# Nanobody variants against the bacterial RQC P-site tRNA stabilizing factor

The target is the bacterial RQC P-site tRNA stabilizing factor: MRLDLFLKISRLIKRRTLAKEYCEKGLVKVNGEVGKPGKKVREGDIIELETPEGYRKVEILKIPSGNVSKKEASSLYRILEERRWLE

The starting binder is a nanobody, numbered sequentially along its chain: QVQLQESGGGLVQPGGSLRLSCAASGFTSSRYFDSWVRQAPGEGREWVSSILWNSDMARYADSVKGRFTIARDNVKNTLYLLMDSLKSDDTAVYYCARIIPRVGWGSWGQGTQVTVSS

Predicted complex (target, then binder):
């Protein structure tokens, strides 16, 4: 699955166009390397994400075949690390 | 080094509107989130809104979504916060700030007071 699509489906970044921008601006890493929007991701990949609110590091647990419910979206990954800039 | 200076704060009645400005001078890297942050008396700082560099894409805290609008004028090197439907809970010192990826908070302004009271 494309990185930008996974970010949208998992609701890590709720809009796909915003997910694409974050990837293009180097704000998303996959396994330690900057991920382009079209990079294919799979189960076990580590995503690092930098947002205005803070930093998140997640492990992909499941690649869905399509769109998922809001409740299911958070089950697609496991949070490994989370920091907020305002603390 | 970039210098940030807020203006446009004041006293307004509930339901009122206000436009904050943040003038930037100097030069830094182009890789940052232009941001508004606020601090109410006795509270911690709360992220309000950010806009990506070289983009019109903005994000808002849920508490202000639909009421506040962040905008940037690259010609004037000025960041704006347009605040509508103001509530007493919006009373705070408002700061403009730049969040630098991998580092966190970089430059901060001095703040401008917004007071919503009848």
């Amino acid at each position: 699955m494309r990185l930008d699509l996974f970010l949208k489906i998992s609701r890590l970044i709720k809009r796909r166009t915003l997910a694409k921008e974050y990837c293009e601006k180097g704000l998303v890493k996959v396994n330690g390397e900057v991920g382009k929007p079209g990079k294919k991701v799979r189960e076990g990949d580590i995503i690092e994400l930098e947002t205005p609110e803070g930093y998140r590091k997640v492990e992909i647990l499941k690649i869905p075949s399509g769109n998922v419910s809001k409740k299911e979206a958070s089950s697609l990954y496991r949070i490994l690390e989370e920091r907020r800039w305002l603390e | 080094q970039v210098q940030l200076q807020e203006s446009g704060g004041g006293l307004v009645q509930p339901g009122g509107s206000l436009r904050l400005s943040c003038a930037a001078s100097g030069f830094t890297s182009s890789r940052y989130f232009d941001s508004w942050v606020r601090q109410a008396p006795g509270e911690g700082r709360e992220w309000v809104s950010s806009i990506l560099w070289n983009s019109d894409m903005a994000r808002y805290a849920d508490s202000v979504k639909g009421r506040f609008t962040i905008a940037r004028d690259n010609v004037k090197n000025t960041l704006y916060l347009l605040m509508d439907s103001l509530k007493s809970d919006d009373t705070a010192v408002y700061y403009c700030a730049r969040i630098i990826p991998r580092v966190g908070w970089g430059s901060w302004g001095q703040g401008t007071q917004v007071t919503v009271s009848s």

Every structure and every effect on binding described here is a computational prediction, not a measurement.

## The CDR loops around target Leu27 and Glu50

Step 1 makes Arg102→Asn in the binder's CDR3, and predicted affinity is essentially unchanged. Asparagine removes a positive charge near target Lys29 but gives up packing against target Glu50, and the two effects may cancel. The hydrogen bond from the binder's backbone to Glu50 survives. The starting design remains the current lead.

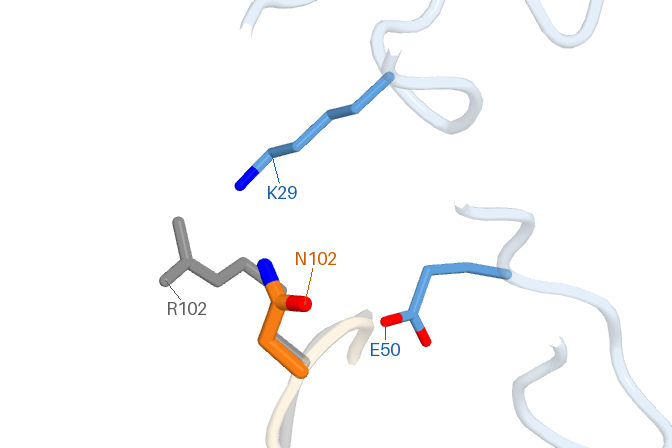
Arg102→Asn beside target Lys29 and Glu50, with the old side chain in gray, the new one in orange and target residues in blue. Only one of the repeated predictions is pictured each time, with dashes for its possible hydrogen bonds; the description keeps to bonds found in a majority of the models.

Step 2, Trp53→Gln in CDR2, is expected to reduce affinity. The tryptophan lies against target Lys25 and Leu27, and its backbone hydrogen-bonds to Lys25. The glutamine variant has no reliably modelled binding pose, so the cause is uncertain. The mutation is dropped.

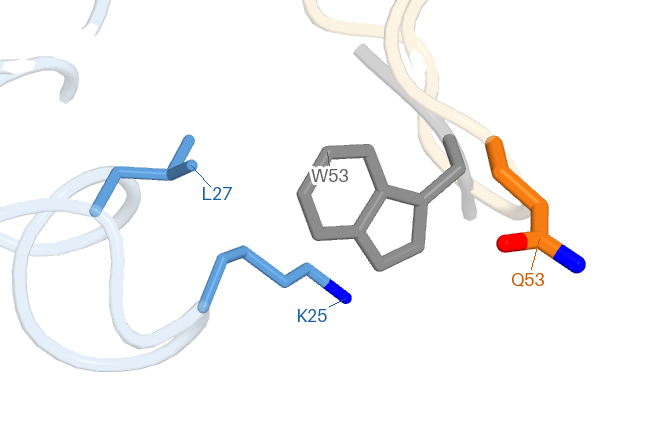
Trp53→Gln with target Lys25 and Leu27.

Step 3 tries Trp53→Ser at the same position, and predicted affinity rises. Serine makes no lasting contact with the target, but its neighbours rearrange. Binder Met57 leaves target Thr17 and settles against Tyr22 and Leu27, while binder Leu52 loses target Tyr22 and binder Ser55 loses its hydrogen bond to target Glu21. A small residue may let CDR2 seat itself in a way that tryptophan and glutamine do not. This variant becomes the current lead.

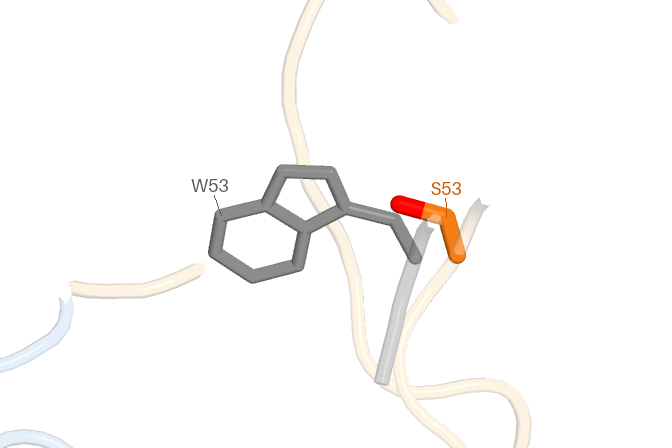
Trp53→Ser, with the old binder superimposed on the new pose and no target residue near enough to draw.

With Phe33→Asn in CDR1, step 4, computed binding goes down sharply. The phenylalanine ring covers target Leu27, Thr51 and Pro52, a largely nonpolar patch. The variant cannot be placed on the target with confidence, but a short polar amide is plausibly a poor substitute on such a surface. The current lead keeps Phe33.

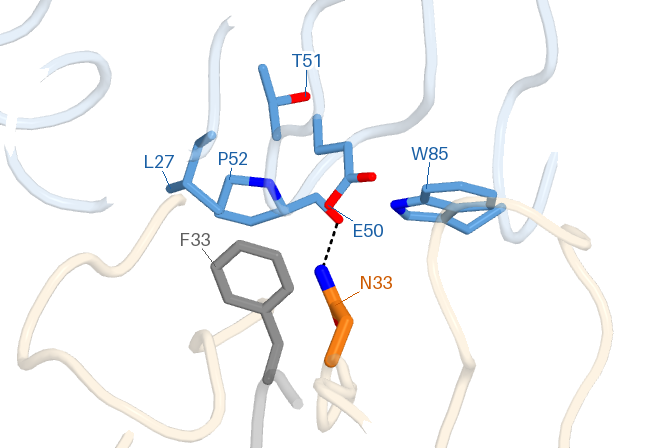
Phe33→Asn among target Leu27, Glu50, Thr51, Pro52 and Trp85.

Step 5, Arg102→Phe in CDR3, is expected to hurt. The backbone hydrogen bond remains, and the ring touches target Leu27, Lys29, Glu48, Glu50 and Tyr55. Binder Pro101 gains contact with target Leu27 as binder Met57 loses it. A wider footprint need not be a better one: the ring may shield charged groups from water without offering them a partner. Arg102 stays.

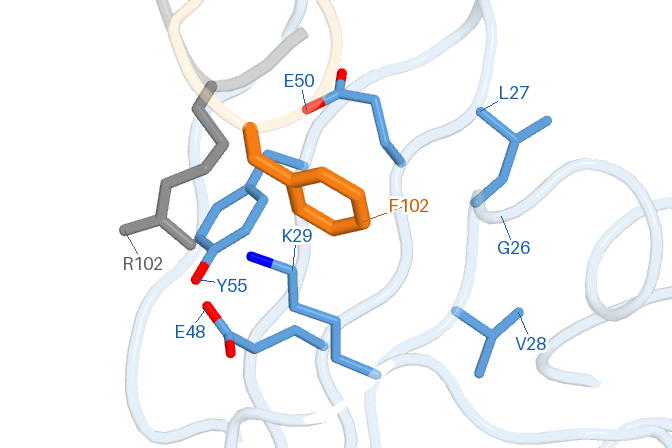
Arg102→Phe with nearby target residues, including Leu27, Lys29, Glu48, Glu50 and Tyr55.

Step 6 changes the adjacent residue, Pro101→Leu, and predicted affinity rises greatly. In the current lead, proline only grazes target Glu50, whereas leucine rests against both Glu50 and Leu27. Binder Met57 also gains target Lys25, although binder Ile99 loses target Pro52. The longer nonpolar side chain probably fills space that proline leaves open, and releasing proline's backbone constraint may contribute. Leu101 joins Ser53 in the current lead.

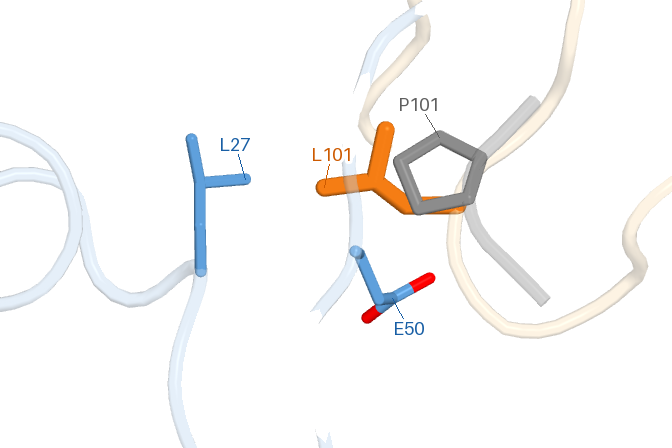
Pro101→Leu next to target Leu27 and Glu50.

## The target's helix face and the surface around Pro52 and Trp85

Step 7, Met57→Phe in CDR2, is expected to enhance affinity. Methionine lies along Glu21, Tyr22 and Lys25 of a target helix and touches Leu27 in the following loop. Phenylalanine keeps all of these and reaches target Leu18 as well. A broad, rigid ring seems well suited to a surface formed by leucines, a tyrosine and the hydrocarbon portions of charged side chains. Phe57 is carried forward.

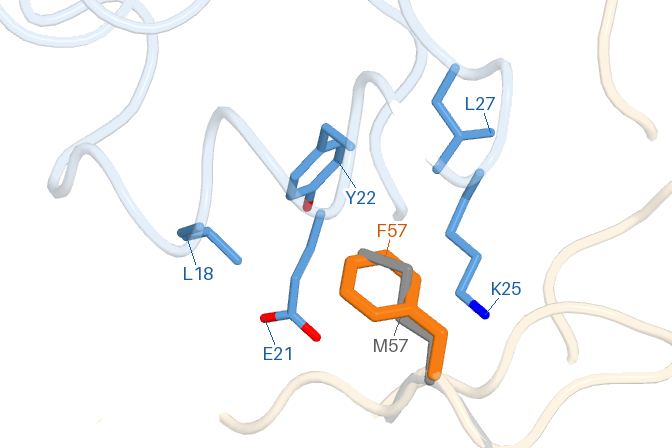
Met57→Phe against target Leu18, Glu21, Tyr22, Lys25 and Leu27.

Step 8 combines Phe33→Tyr + Trp105→Tyr, in CDR1 and CDR3, and computed binding goes up. Tyr33 preserves the ring's packing on target Leu27, Thr51 and Pro52 and adds a hydrogen bond to the backbone of target Glu50. Trp105 has no stable contact in the current lead, while Tyr105 lies against target Trp85 and Leu86.

Elsewhere, binder Ile99 regains target Pro52, binder Arg102 meets target Tyr55, and binder Leu101 loses target Leu27. Both mutations look chemically reasonable, but because they arrive together, neither can be given the credit. Both enter the current lead.

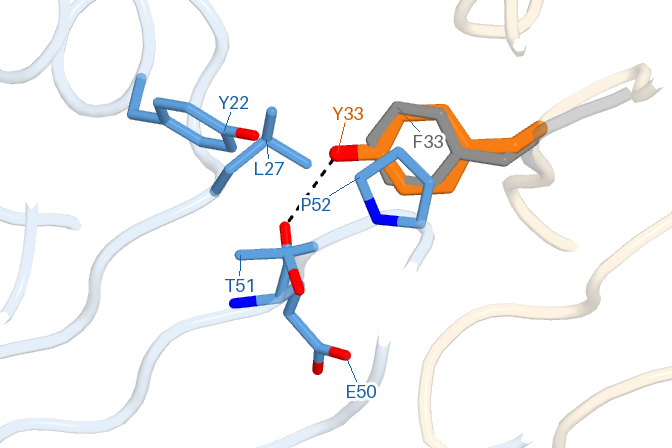
Phe33→Tyr with target Tyr22, Leu27, Glu50, Thr51 and Pro52.

In step 9, Ser55→Tyr + Ile99→Tyr, in CDR2 and CDR3, predicted affinity falls steeply. Tyr55 leans on target Lys25, which serine only brushes. Tyr99 keeps the isoleucine's contact with target Trp85 but trades Pro52 for Gly54. Binder Tyr33 loses target Leu27, and in the framework Trp47 leaves target Glu53 and takes over from binder Arg45 at target Leu86. The added bulk may push the binder out of register, though the pair does not reveal which mutation is responsible. Neither is kept.

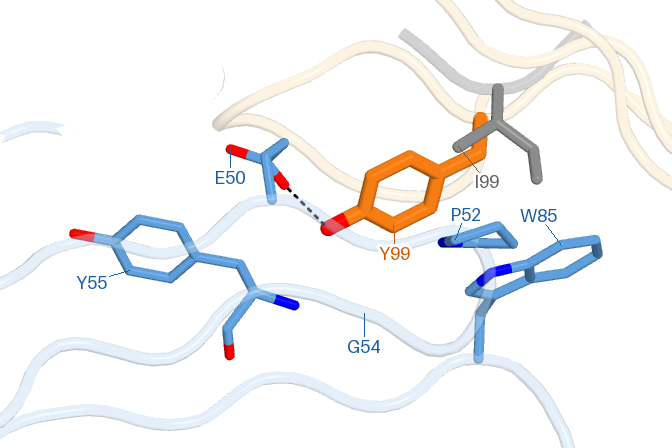
Ile99→Tyr near target Glu50, Pro52, Gly54, Tyr55 and Trp85.

Step 10, Phe57→Glu in CDR2, is expected to reduce affinity severely. No dependable pose emerges, so any explanation rests on the old contacts. Glutamate would replace the ring covering target Leu18, Tyr22 and Leu27 with a negative charge close to target Glu21, a cost that nearby Lys25 apparently cannot offset. The current lead is unchanged.

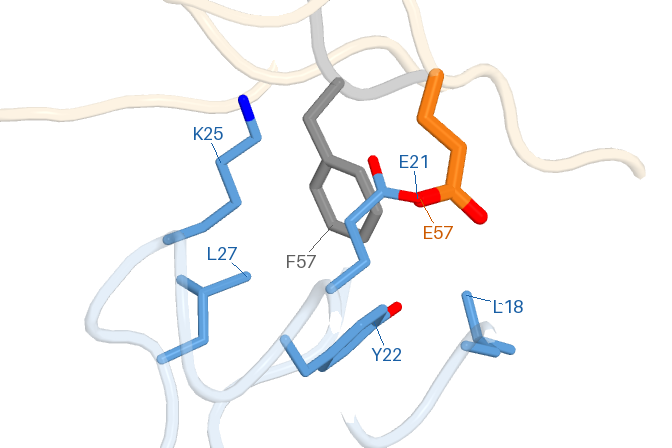
Phe57→Glu with target Leu18, Glu21, Tyr22, Lys25 and Leu27.

Step 11 makes Phe57→Tyr, and computed binding again goes far down. Tyrosine hydrogen-bonds to target Glu21 and still touches Tyr22 and Lys25, but it loses Leu18 and Leu27. Binder Arg45, Leu52 and Arg59 also lose target Leu86, Lys25 and Pro52, respectively. Accommodating the hydroxyl may draw the ring off the leucines. Taken with methionine and glutamate, this suggests that the site prefers a wholly nonpolar side chain, even when a hydrogen bond is available. Phe57 is retained.

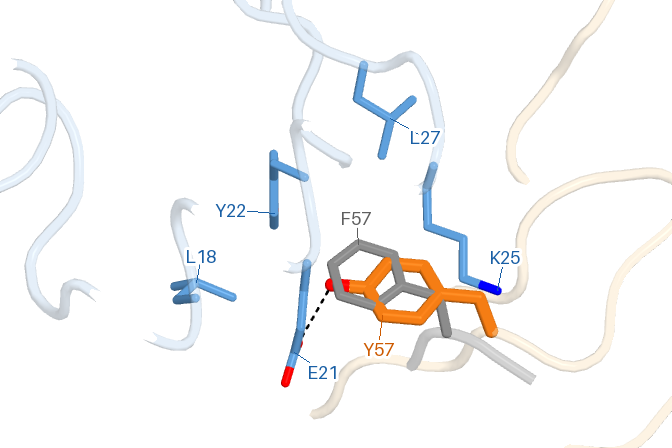
Phe57→Tyr beside target Leu18, Glu21, Tyr22, Lys25 and Leu27.

## The target's strands and adjoining loops

Step 12, Arg102→Lys in CDR3, leaves predicted affinity about level. By now the arginine forms a salt bridge with target Glu48 and rests on target Tyr55. Lysine does neither, but it keeps the main-chain hydrogen bonds to target Glu50 and Arg83 and remains near the like charge of Lys29. Separately, binder Lys65 is no longer close to target Arg15. As with asparagine, the backbone bonds may matter more than which polar side chain is present. The current lead keeps arginine.

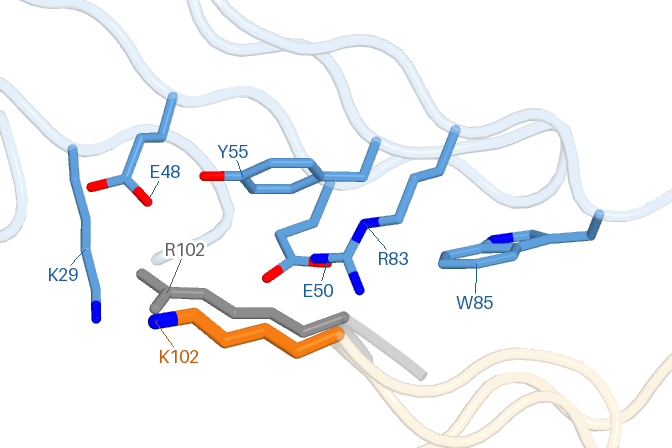
Arg102→Lys among target Lys29, Glu48, Glu50, Tyr55, Arg83 and Trp85.

Tyr33→Thr in CDR1, step 13, is expected to hurt badly. Threonine reaches only target Pro52, giving up Leu27, Thr51 and the hydrogen bond to the Glu50 backbone. Binder Phe57 picks up target Pro52 as binder Trp47 loses it, and binder Arg45 and Leu52 part from target Leu86 and Lys25. The short, branched side chain probably leaves a hollow that its neighbours cannot close without disturbing other contacts. The mutation is discarded.

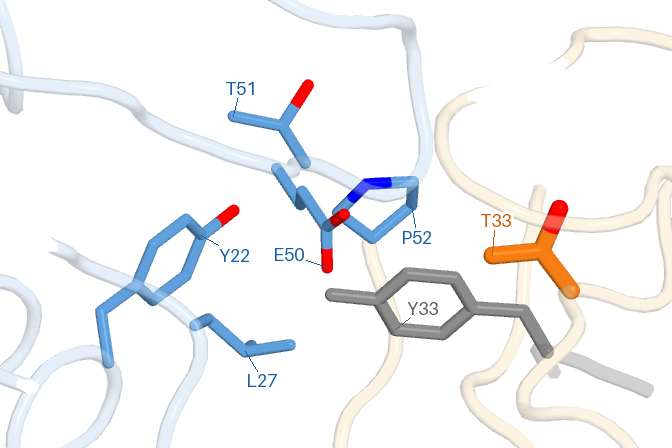
Tyr33→Thr with target Tyr22, Leu27, Glu50, Thr51 and Pro52.

Step 14 makes Arg31→Lys in CDR1, and computed binding holds roughly steady. Arginine hydrogen-bonds to the backbone of target Lys25 and Gly26, while lysine bonds only to that of Lys25. Either long hydrogen-bond donor appears adequate, which suggests that the Gly26 bond adds little. The current lead stays as it is.

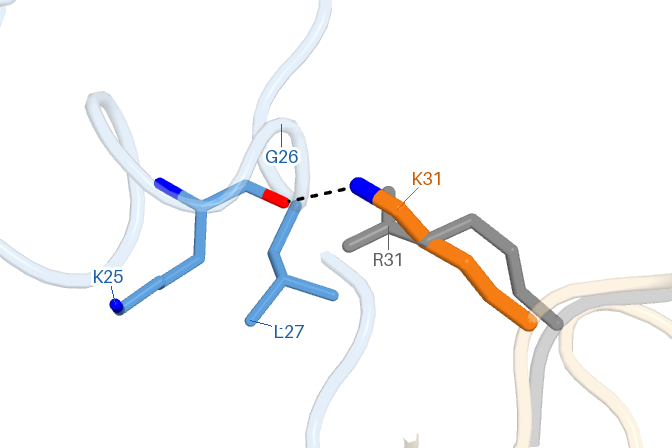
Arg31→Lys next to target Lys25, Gly26 and Leu27.

For step 15, Leu52→Tyr in CDR2, little change in affinity is predicted. Both side chains sit against target Lys25 and Leu27. Binder Leu101 regains target Leu27, but binder Asp56 comes near the like-charged target Glu21, and binder Arg31 loses its bond to the target's Lys25 backbone. There seems to be room for a ring, with gains and losses roughly in balance. Leu52 is kept.

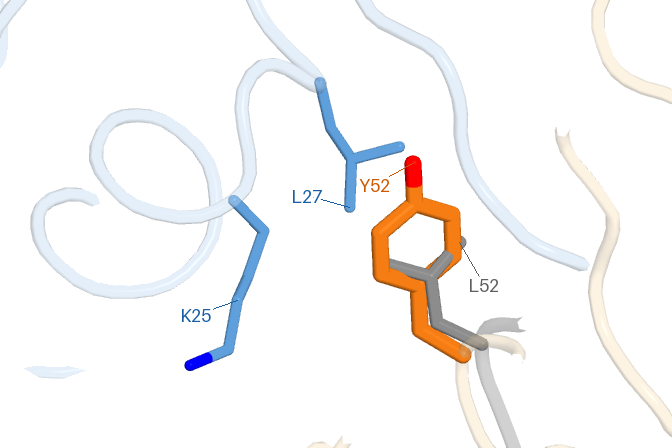
Leu52→Tyr against target Lys25 and Leu27.

Step 16, Tyr105→Phe in CDR3, is expected neither to help nor to hurt appreciably. Phenylalanine covers target Trp85 and Leu86 as tyrosine does, although binder Ile99 slips off target Pro52. The hydroxyl therefore looks dispensable here, in contrast to position 57, where the same chemical difference matters greatly. Tyr105 remains in the current lead.

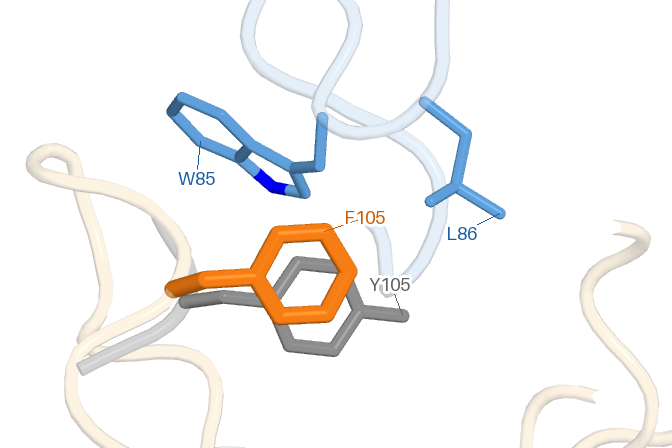
Tyr105→Phe with target Trp85 and Leu86.

Step 17 pairs Leu52→Ile + Arg59→Gly, both in CDR2, and predicted affinity falls sharply. Isoleucine keeps target Leu27 but exchanges Lys25 for Pro52. Arg59 lies across target Leu18 and Pro52, whereas glycine merely skims Pro52 and Glu53.

The effects spread to other loops. Binder Tyr33 loses target Leu27 and its bond to Glu50, and binder Arg31 loses its bond to target Lys25. New contacts form from binder Tyr33 and Leu101 to target Trp85, and from binder Trp47 to target Leu86. This pattern suggests a slide toward the target's C-terminal end, but it cannot be assigned to either mutation alone. Both are dropped.

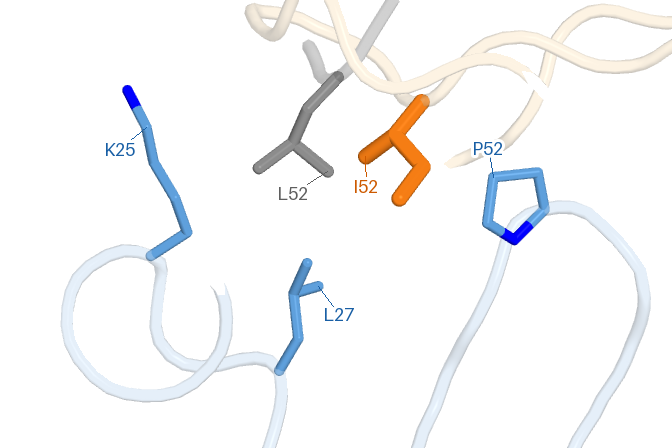
Leu52→Ile near target Lys25, Leu27 and Pro52.

Step 18, Tyr33→Asn in CDR1, is expected to reduce affinity greatly. It removes the ring that spans target Leu27, Thr51 and Pro52, along with the hydroxyl that bonds to the Glu50 backbone. The new pose is too uncertain to interpret, but the outcome agrees with steps 4 and 13 in suggesting that small polar residues cannot fill this site. Tyr33 stays.

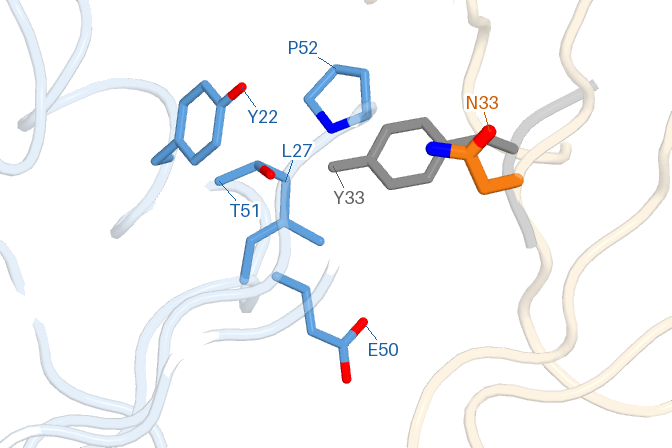
Tyr33→Asn among target Tyr22, Leu27, Glu50, Thr51 and Pro52.

## The whole interface

The best design of the series carries Phe33→Tyr + Trp53→Ser + Met57→Phe + Pro101→Leu + Trp105→Tyr. Its predicted affinity is far above that of the starting nanobody, and its interface is modelled with confidence.

Its sequence is: QVQLQESGGGLVQPGGSLRLSCAASGFTSSRYYDSWVRQAPGEGREWVSSILSNSDFARYADSVKGRFTIARDNVKNTLYLLMDSLKSDDTAVYYCARIILRVGYGSWGQGTQVTVSS

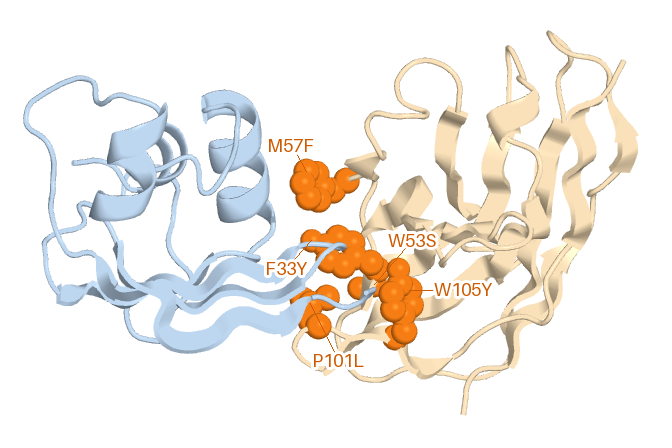
The final complex, with the target in pale blue, the binder in pale orange and the side chains that differ from the start as orange spheres.

The predictions favor a binder that covers the nonpolar surface around target Leu18, Tyr22, Leu27 and Pro52. Binder position 33 calls for an aromatic ring, with tyrosine also able to bond to the target's Glu50 backbone. Position 57 does best with phenylalanine against the helix. Leucine is strongly preferred to proline at 101, and serine is favored over the larger residues tried at 53, despite having no steady contact of its own.

Around this core, the predictions allow more choice. Binder position 105 accepts tyrosine or phenylalanine against target Trp85 and Leu86, where framework Val37, Arg45 and Trp108 also meet Leu86. Position 52 accepts leucine or tyrosine, and position 31 arginine or lysine. Position 102 hydrogen-bonds through its backbone and tolerates arginine, lysine or asparagine.

The predictions argue against small polar residues at 33, a hydroxyl or negative charge at 57, and phenylalanine at 102 among the target's charged strand residues. They also disfavor Ser55→Tyr + Ile99→Tyr and Leu52→Ile + Arg59→Gly, each judged only as a pair. On this target, an extra contact or hydrogen bond is unlikely to raise predicted affinity if it draws binder residue 33 or 57 away from the nonpolar surface it covers.